User: The target is a bacterial cupin type-2 domain-containing protein: MYITDINKDIMCKTASGNSIYWMITSEIGAKNFELRYIEIPLNGKSSYGSHPHEHEVFIIKGKGKIKGKDYEKELNPLNAIFVPGGEEHQWINEGNEPFGFVCVVPRGAESESKPPCGEG

The starting antibody Fv, numbered sequentially along each chain: VH: EVQLQESGPGLVKPGGSLSLSCAASGFTFSKFHMSWVRQTPERGLEWVAYILYNGYPLYAPSTVKGRFTVSRDNAKNTLYLQMNSLTSEDTAVYYCAASRPQRRRTLDYWGQGTLVTVSS VL: DIQMTQSPASLSASVGDRVTITCRASENIYKYLAWYQQKPGKSPKLLVYNAKYLEEGVPSRFSGSGSGTDFSLTISSLQPEDFATYYCQHHFGPEITFGSGTKLEIK

Here is the predicted structure of the unmutated complex.
Amino acid sequence: MYITDINKDIMCKTASGNSIYWMITSEIGAKNFELRYIEIPLNGKSSYGSHPHEHEVFIIKGKGKIKGKDYEKELNPLNAIFVPGGEEHQWINEGNEPFGFVCVVPRGAESESKPPCGEG
Amino acid sequence: EVQLQESGPGLVKPGGSLSLSCAASGFTFSKFHMSWVRQTPERGLEWVAYILYNGYPLYAPSTVKGRFTVSRDNAKNTLYLQMNSLTSEDTAVYYCAASRPQRRRTLDYWGQGTLVTVSS
Amino acid sequence: DIQMTQSPASLSASVGDRVTITCRASENIYKYLAWYQQKPGKSPKLLVYNAKYLEEGVPSRFSGSGSGTDFSLTISSLQPEDFATYYCQHHFGPEITFGSGTKLEIK
């Protein structure tokens, strides 16, 4: 059994200015999924793009939206989102506090994501 | 300037115990994963143990589980390896190494190594 | 366990030669491969991380390539100081495993 916490000393800052915490990875024996916490600062957004892996996302705090090629959808705490592999998307903070969410990805997804930190 | 300094060489009889230490400087020790790696001419480089920045230990399952204990003292910037029930097969040069968490477990910095000899 | 098969075991080459060393993983390790250089009497030194990125201070004549199971390290123009043993290492999963090494001898 492994327990860890968010630690700002090991936080990874993306090129877009967002914070990624890779909390559960294959490093400790996770064979199927990896878990990260992402925070998009006030007025921030992720890069717009796509990648082969899927996301399973759960919103923890703040208010935001997901923007795709043909859609924009408001996101609030306790929402769950599935983004299929290959689908273009962008996460956007629309509130007045940090927009934070848990993102579960398949093993190896960090390799398919933008450096630094595996943004996407 | 990053420096890792293992404790001096050790000579011990079969069945004996030995403690190794590694003093670290030139980086924020508490933010790094630490590893022990050993080397012989016959077996080459062999991972022994590592300990995550948060103190979670992992061990090479085939040779050292149950006989060795890795620990760290972040206040003293020191990595430790307790080795018990030693055999001649444990004779090797032992290196400590440090890893940036953002690169997972590449071995980014290495000590100069210390020889452990187990002989009757 | 993920096994790393490294070849050749030894190689002789002349200054100025292009040299390629290979490493094969027994299963998909994505980009999670590193290369190390070890000179006689010294500890290993990181050359390449995540299959293709050079560590700071490593000369540009070194390059890494590959993903998945097949990886290579290339020295584009061999220098006298490149005489060393080279190791690959995966870092995908809780275990890490090194290749058996390639001893590069300069003629």
């Amino acid at each position: 059994m492994y327990i860890t916490d968010i630690n700002k000393d090991i936080m990874c800052k993306t090129a877009s200015g967002n914070s990624i915490y890779w909390m559960i990875t294959s490093e400790i024996g996770a064979k199927n999924f990896e878990l990260r916490y992402i925070e998009i600062p006030l007025n921030g957004k992720s890069s717009y793009g796509s990648h082969p892996h899927e996301h399973e996302v759960f919103i923890i705090k703040g208010k935001g939206k997901i923007k795709g090629k043909d859609y924009e959808k408001e996101l609030n705490p306790l929402n769950a989102i599935f983004v299929p592999g290959g689908e273009e998307h962008q996460w956007i903070n629309e509130g007045n506090e940090p927009f934070g969410f848990v993102c579960v990805v398949p093993r190896g997804a960090e390799s398919e994501s933008k450096p630094p930190c595996g943004e996407g | 300037e990053v420096q890792l300094q293992e404790s001096g060489p050790g000579l011990v009889k079969p069945g004996g115990s030995l403690s190794l230490s590694c003093a670290a400087s030139g980086f924020t020790f508490s933010k790094f994963h630490m590893s022990w790696v050993r080397q012989t001419p016959e077996r080459g480089l062999e991972w022994v143990a590592y300990i995550l920045y948060n103190g979670y230990p992992l061990y090479a399952p085939s040779t050292v589980k149950g006989r060795f204990t890795v620990s760290r003292d972040n206040a003293k910037n020191t990595l430790y390896l307790q080795m018990n029930s030693l055999t001649s097969e444990d004779t090797a040069v032992y290196y400590c190494a440090a890893s940036r968490p953002q690169r997972r477990r590449t071995l980014d910095y290495w000590g100069q190594g210390t020889l452990v000899t187990v002989s009757s | 366990d993920i096994q790393m098969t490294q070849s050749p075991a030894s190689l002789s080459a002349s200054v100025g030669d292009r040299v390629t060393i290979t490493c094969r993983a027994s299963e998909n390790i994505y980009k999670y491969l590193a290369w190390y250089q070890q000179k006689p009497g010294k500890s290993p030194k990181l050359l390449v991380y995540n299959a293709k990125y050079l560590e700071e201070g490593v000369p540009s004549r070194f390059s890494g390539s590959g993903s998945g199971t097949d990886f290579s390290l290339t020295i584009s123009s061999l220098q006298p100081e490149d005489f060393a043993t080279y190791y690959c290492q995966h870092h995908f999963g809780p275990e890490i495993t090194f290749g058996s090494g390639t001893k590069l001898e300069i003629k």

Expert: All structures and binding effects here come from computation rather than measurement.

User: The first candidate combines VH R104W and VL P94I. The arginine forms a salt bridge with target E34 and touches T25, E27 and E110; the proline meets target G29. Verdict?

Expert: Strongly detrimental, by prediction. No reliable bound arrangement emerges. Removing a positive charge from an acidic patch is a plausible cause, though either replacement could contribute.

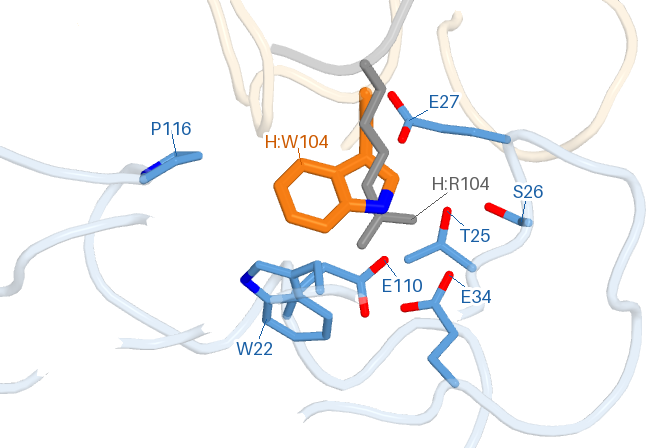
VH R104W near target E27, E34 and E110, with the old side chain gray, the new one orange and target residues blue. The close-ups each come from a single predicted structure, whose polar contacts are dashed; the text goes by what most predictions agree on, which may be fewer bonds.

User: How do VL K31N, F92Q and G93Y affect recognition? The originals respectively graze target S111, rest against R107, and brush S26 and E27.

Expert: Predicted recognition looks essentially the same. VL N31 contacts target S111, VL Q92 adds a backbone hydrogen bond to target S26, and VL Y93 hydrogen-bonds to target R107. These bonds may only repay the cost of displacing water.

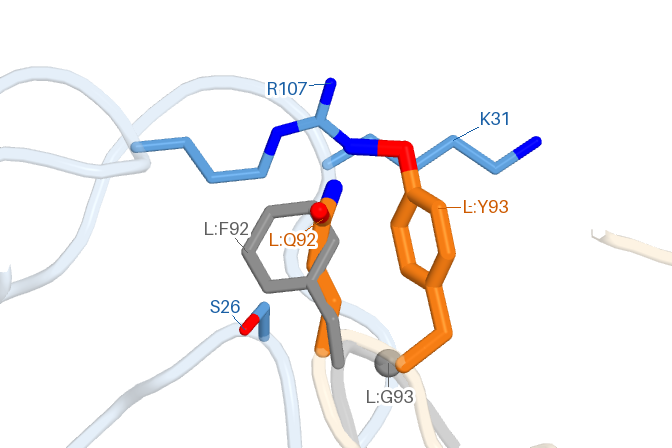
VL G93Y and F92Q beside target S26 and R107.

User: Would VH L58Y and R104Q with VL F92I beat the starting design? The leucine skims target E27 and I28, the arginine pairs with target E34, and the phenylalanine touches target R107.

Expert: Probably not; it is predicted to fall far short. VH Y58 meets target I28, and VH Q104 and the VL I92 backbone hydrogen-bond to target S26. Losing the link to target E34 probably outweighs these gains.

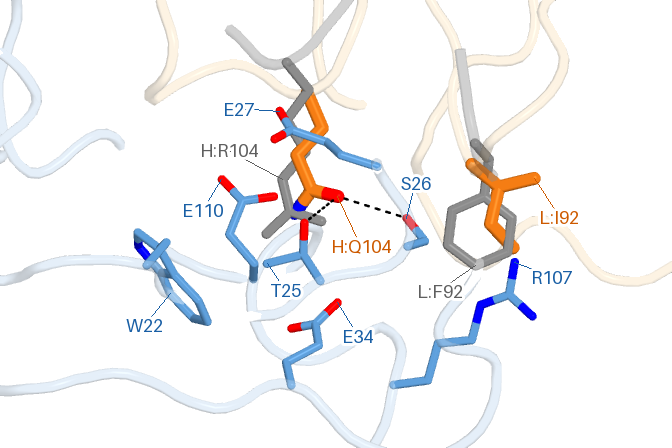
VH R104Q and VL F92I with target S26, E27, E34 and R107.

User: Verdict on VH L58F and VL K31R? The leucine lightly touches target E27 and I28, the lysine target S111.

Expert: Neutral in the predictions. VL R31 reaches target S111 and VH F58 lies against target I28, but VH L52 and Y56 lose that same partner, suggesting that packing is merely redistributed.

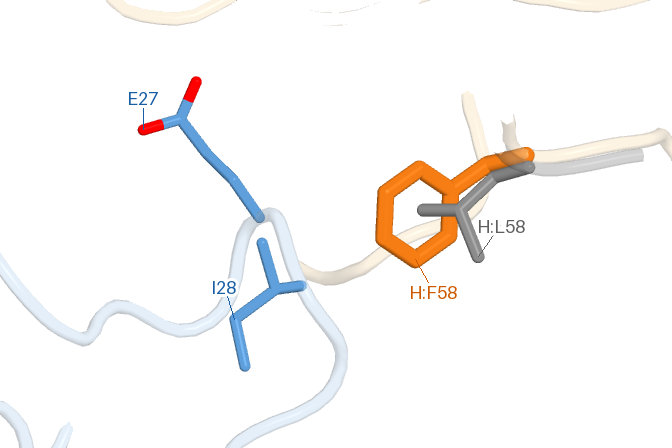
VH L58F beside target E27 and I28.

User: Help me understand VL Y32R with P94S. The tyrosine hydrogen-bonds to target E110, and the proline contacts target G29.

Expert: Modelled recognition is about unchanged. VL R32 forms a salt bridge with target E110, and VL S94 bonds backbone to backbone with target S26. The new interactions may simply be worth as much as the old.

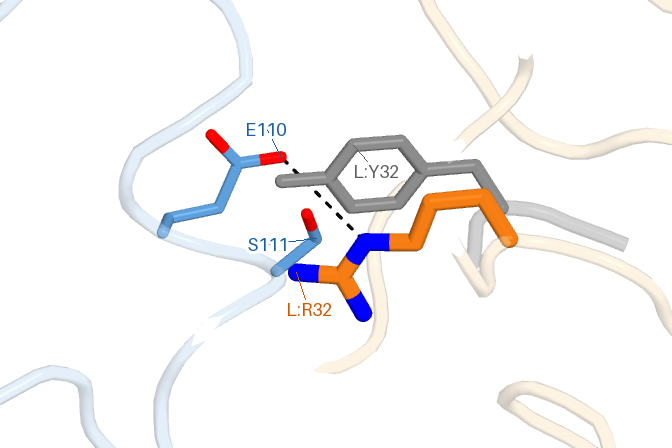
VL Y32R beside target E110 and S111.

User: If VH R104L with VL Y32R were built, would it bind better? It replaces the arginine paired with target E34 and the tyrosine bonded to target E110.

Expert: Probably not; predicted binding is far worse, with no dependable placement on the target. Since VL Y32R is tolerated in the previous candidate, suspicion falls on putting a hydrophobic leucine among acidic residues.

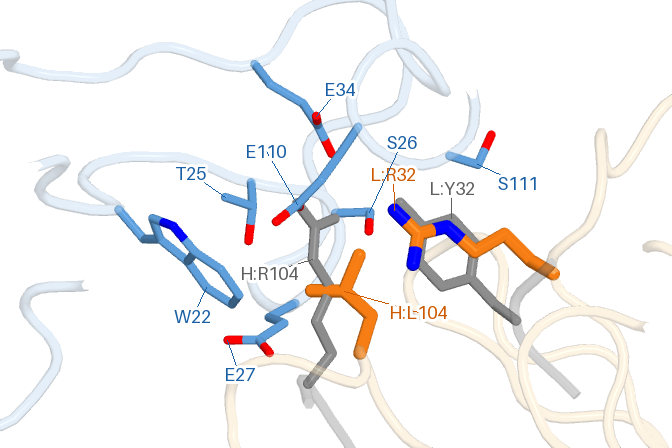
VH R104L and VL Y32R with target E27, E34 and E110.

User: Verdict on VH K31V, Y50R and R104Q? The originals respectively touch target D9, bond to the E27 backbone, and bridge to E34.

Expert: Neutral, as computed, so the start remains the best design so far. VH V31 touches target D9 and I10, VH R50 pairs with target E27, and VH Q104 hydrogen-bonds to target S26 and E34. Keeping E34 engaged, or supplying positive charge from elsewhere, may explain why glutamine is tolerated this time.

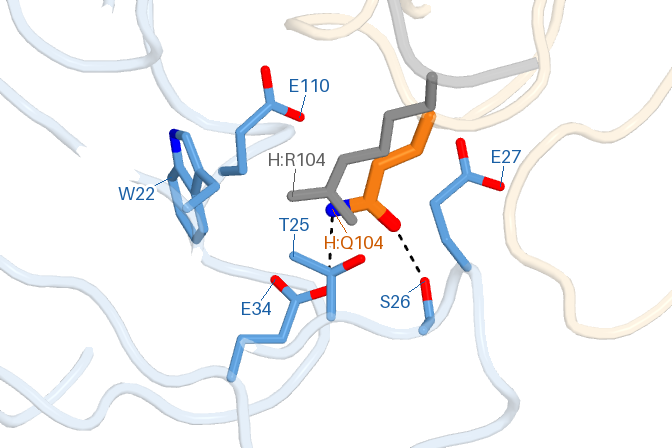
VH R104Q among target S26, E27 and E34.

User: What do VH L58K and R105L do to recognition? The leucine grazes target E27 and I28; the arginine lies against target E27 and bonds to its backbone.

Expert: Predicted recognition improves, and both replacements carry forward. VH K58 contacts target I28, VH L105 rests on target E27, and VL G93 gains a backbone hydrogen bond to target R107. Leucine may supply enough packing while lysine preserves the overall charge, but their contributions cannot be separated.

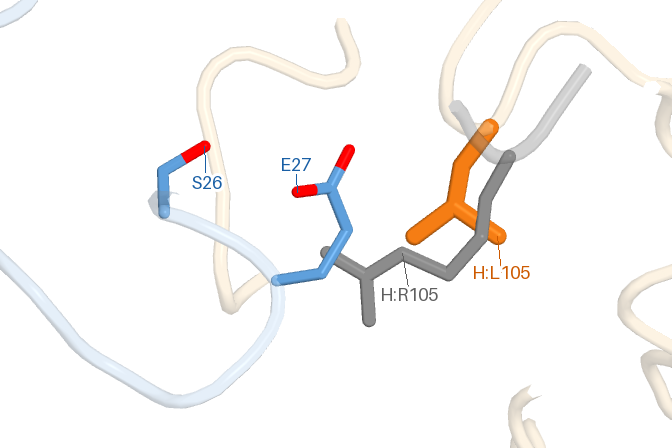
VH R105L beside target S26 and E27.

User: Would adding VH P101V with VL K31N and F92G beat that design? There, the proline has no consistent contact, the lysine brushes target S111, and the phenylalanine holds target R107 through packing and a backbone hydrogen bond.

Expert: Most likely, yes; predicted binding improves and all three stay. VH V101 meets target I10, VL N31 meets target S111, and the VL G92 backbone bonds to target S26. Hydrogen bonds also appear from VH S30 to target D9, and from VH Y53 and N54 to target T4. Valine's hydrophobic contact and glycine's flexibility may help the loops settle.

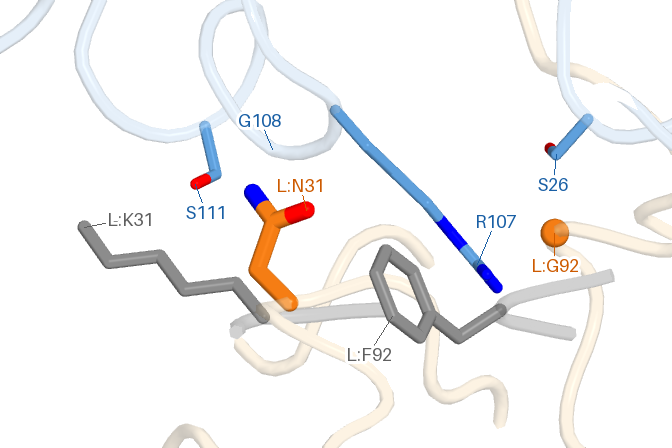
VL F92G and K31N with target S26, R107 and S111.

User: Verdict on VH Y50L with VL N31A and G92L? Currently these positions bond to the target E27 backbone, touch S111, and bond to S26, respectively.

Expert: Predicted to be neutral, so none is kept. VH L50 loses steady contact and VL A31 only skims target S111, while VL L92 keeps its backbone bond and adds packing against target S26 and R107. That packing and a new bond from VH H33 to target E27 may offset the losses.

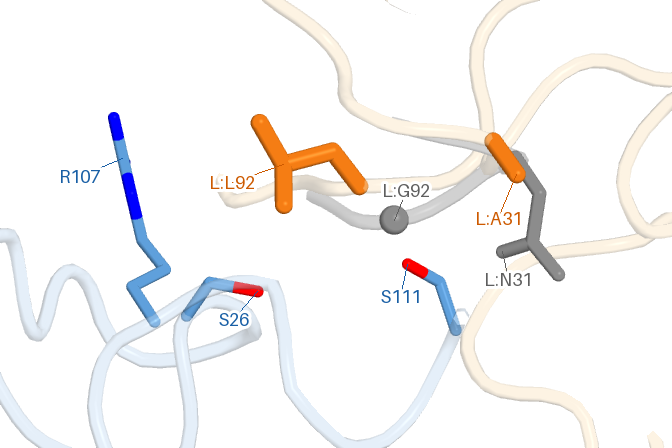
VL G92L and N31A near target S26, R107 and S111.

User: How does recognition respond to VH Y53V with VL Y30L and Y32R? The first tyrosine bonds to target T4 and touches N7 and I10, the second covers target R107 and G108, and the third bonds to target E110.

Expert: Predicted recognition suffers badly. VH V53 retains only target I10 and VL L30 only target R107, although VL R32 pairs with target E110. VH S30 and K31 also lose target D9. The smaller side chains probably cover too little surface, though no single replacement can be blamed.

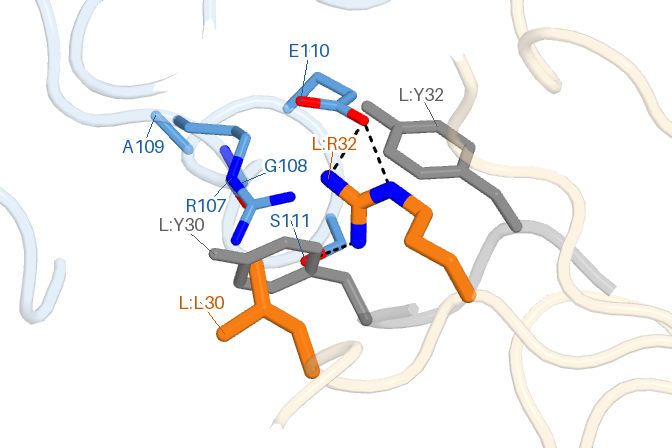
VL Y32R and Y30L with target R107, G108 and E110.

User: Would VH S30N with VL Y53I outdo the best design so far? The serine hydrogen-bonds to target D9; the tyrosine just reaches target P115.

Expert: Probably not; they are expected to be even. VH N30 only grazes target D9, and VL I53 has no lasting contact, suggesting these interactions contribute little. Neither replacement stays.

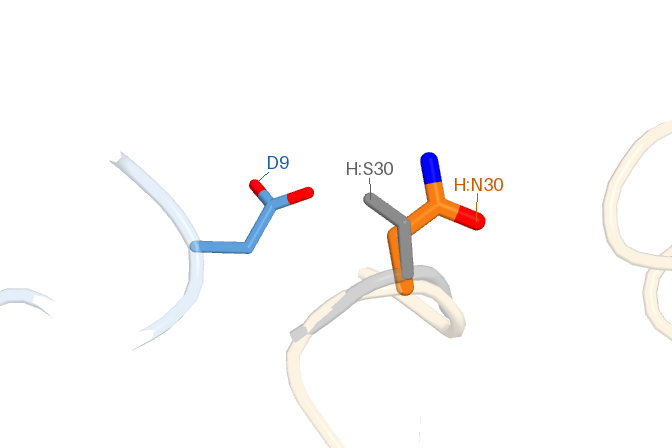
VH S30N beside target D9.

User: Verdict on VH L107I and VL H91R? Neither original residue contacts the target consistently.

Expert: Beneficial, by prediction, and both carry forward. VL R91 forms a salt bridge with target E110, which loses its hydrogen bond to VL Y32. Charge pairing is the likelier explanation, since VH I107 still makes no steady contact, though it could act indirectly.

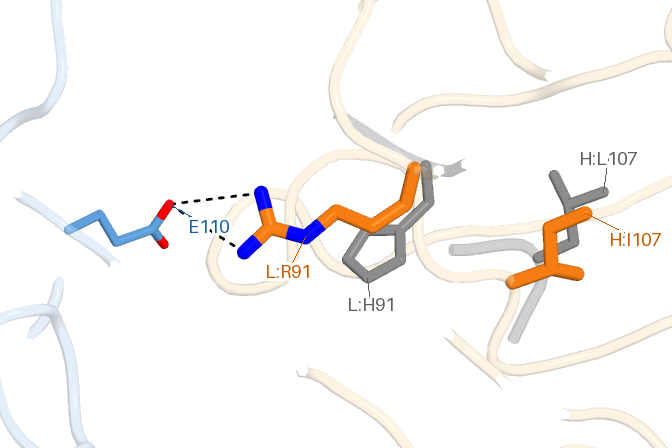
VL H91R and VH L107I with target E110.

User: How would VH Y53W and VL P94Q change recognition? The tyrosine engages target T4, N7 and I10, and the proline target G29.

Expert: Computed recognition is much the same, so neither is adopted. VH W53 keeps target N7 and I10 but loses T4. VL Q94 bonds to the target E27 backbone and lies along E27 to G29. Losses elsewhere, including hydrogen bonds to target R107, may cancel that gain.

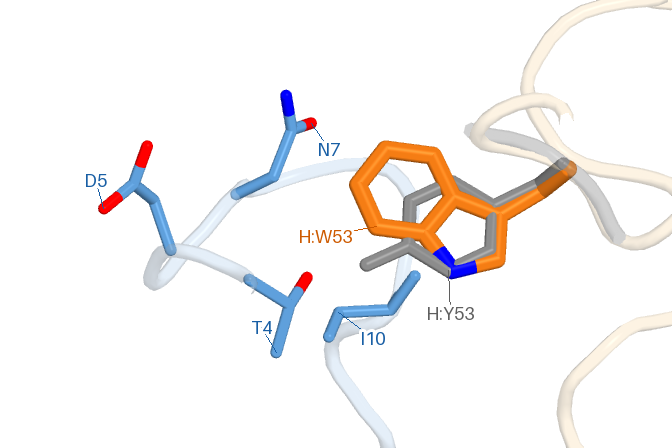
VH Y53W beside target T4, N7 and I10.

User: Which design is best overall?

Expert: It carries VH L58K, P101V, R105L and L107I with VL K31N, H91R and F92G, and is predicted to bind far better than the start: VH: EVQLQESGPGLVKPGGSLSLSCAASGFTFSKFHMSWVRQTPERGLEWVAYILYNGYPKYAPSTVKGRFTVSRDNAKNTLYLQMNSLTSEDTAVYYCAASRVQRRLTIDYWGQGTLVTVSS VL: DIQMTQSPASLSASVGDRVTITCRASENIYNYLAWYQQKPGKSPKLLVYNAKYLEEGVPSRFSGSGSGTDFSLTISSLQPEDFATYYCQHRGGPEITFGSGTKLEIK

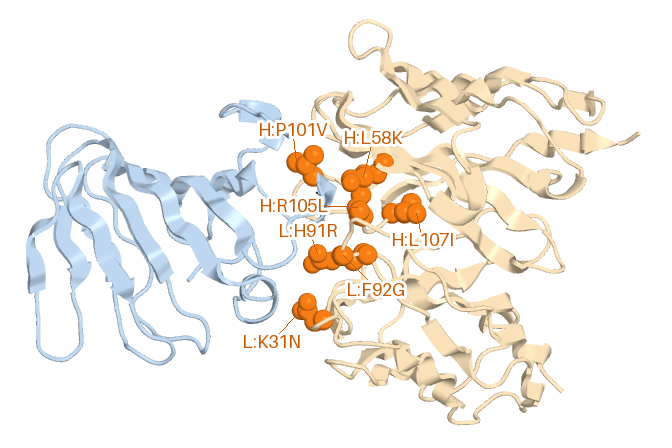
The final complex, with the target pale blue, the binder pale orange and side chains differing from the start as orange spheres.

User: What does this target want from a binder?

Expert: The predictions favor positive charge facing its glutamates: in the final model, VH R104 pairs with target E27, E34 and E110, and VL R91 with target E110. Placement seems to matter, since no candidate with VL R32 improves.

They also favor nonpolar packing from VH V101 on target I10, VH L105 along target E27, and VH Y56 and the K58 side chain on target I28. An aromatic ring appears to suit VH 53, over target N7 and I10, and VL 30, over target R107 and G108. VL 92 accepts varied side chains.

These preferences are inferred from grouped replacements. They argue against hydrophobic residues at VH 104, leaving target E34 without a partner, and replacing VH Y53, VL Y30 and VL Y32 together with nonaromatic side chains.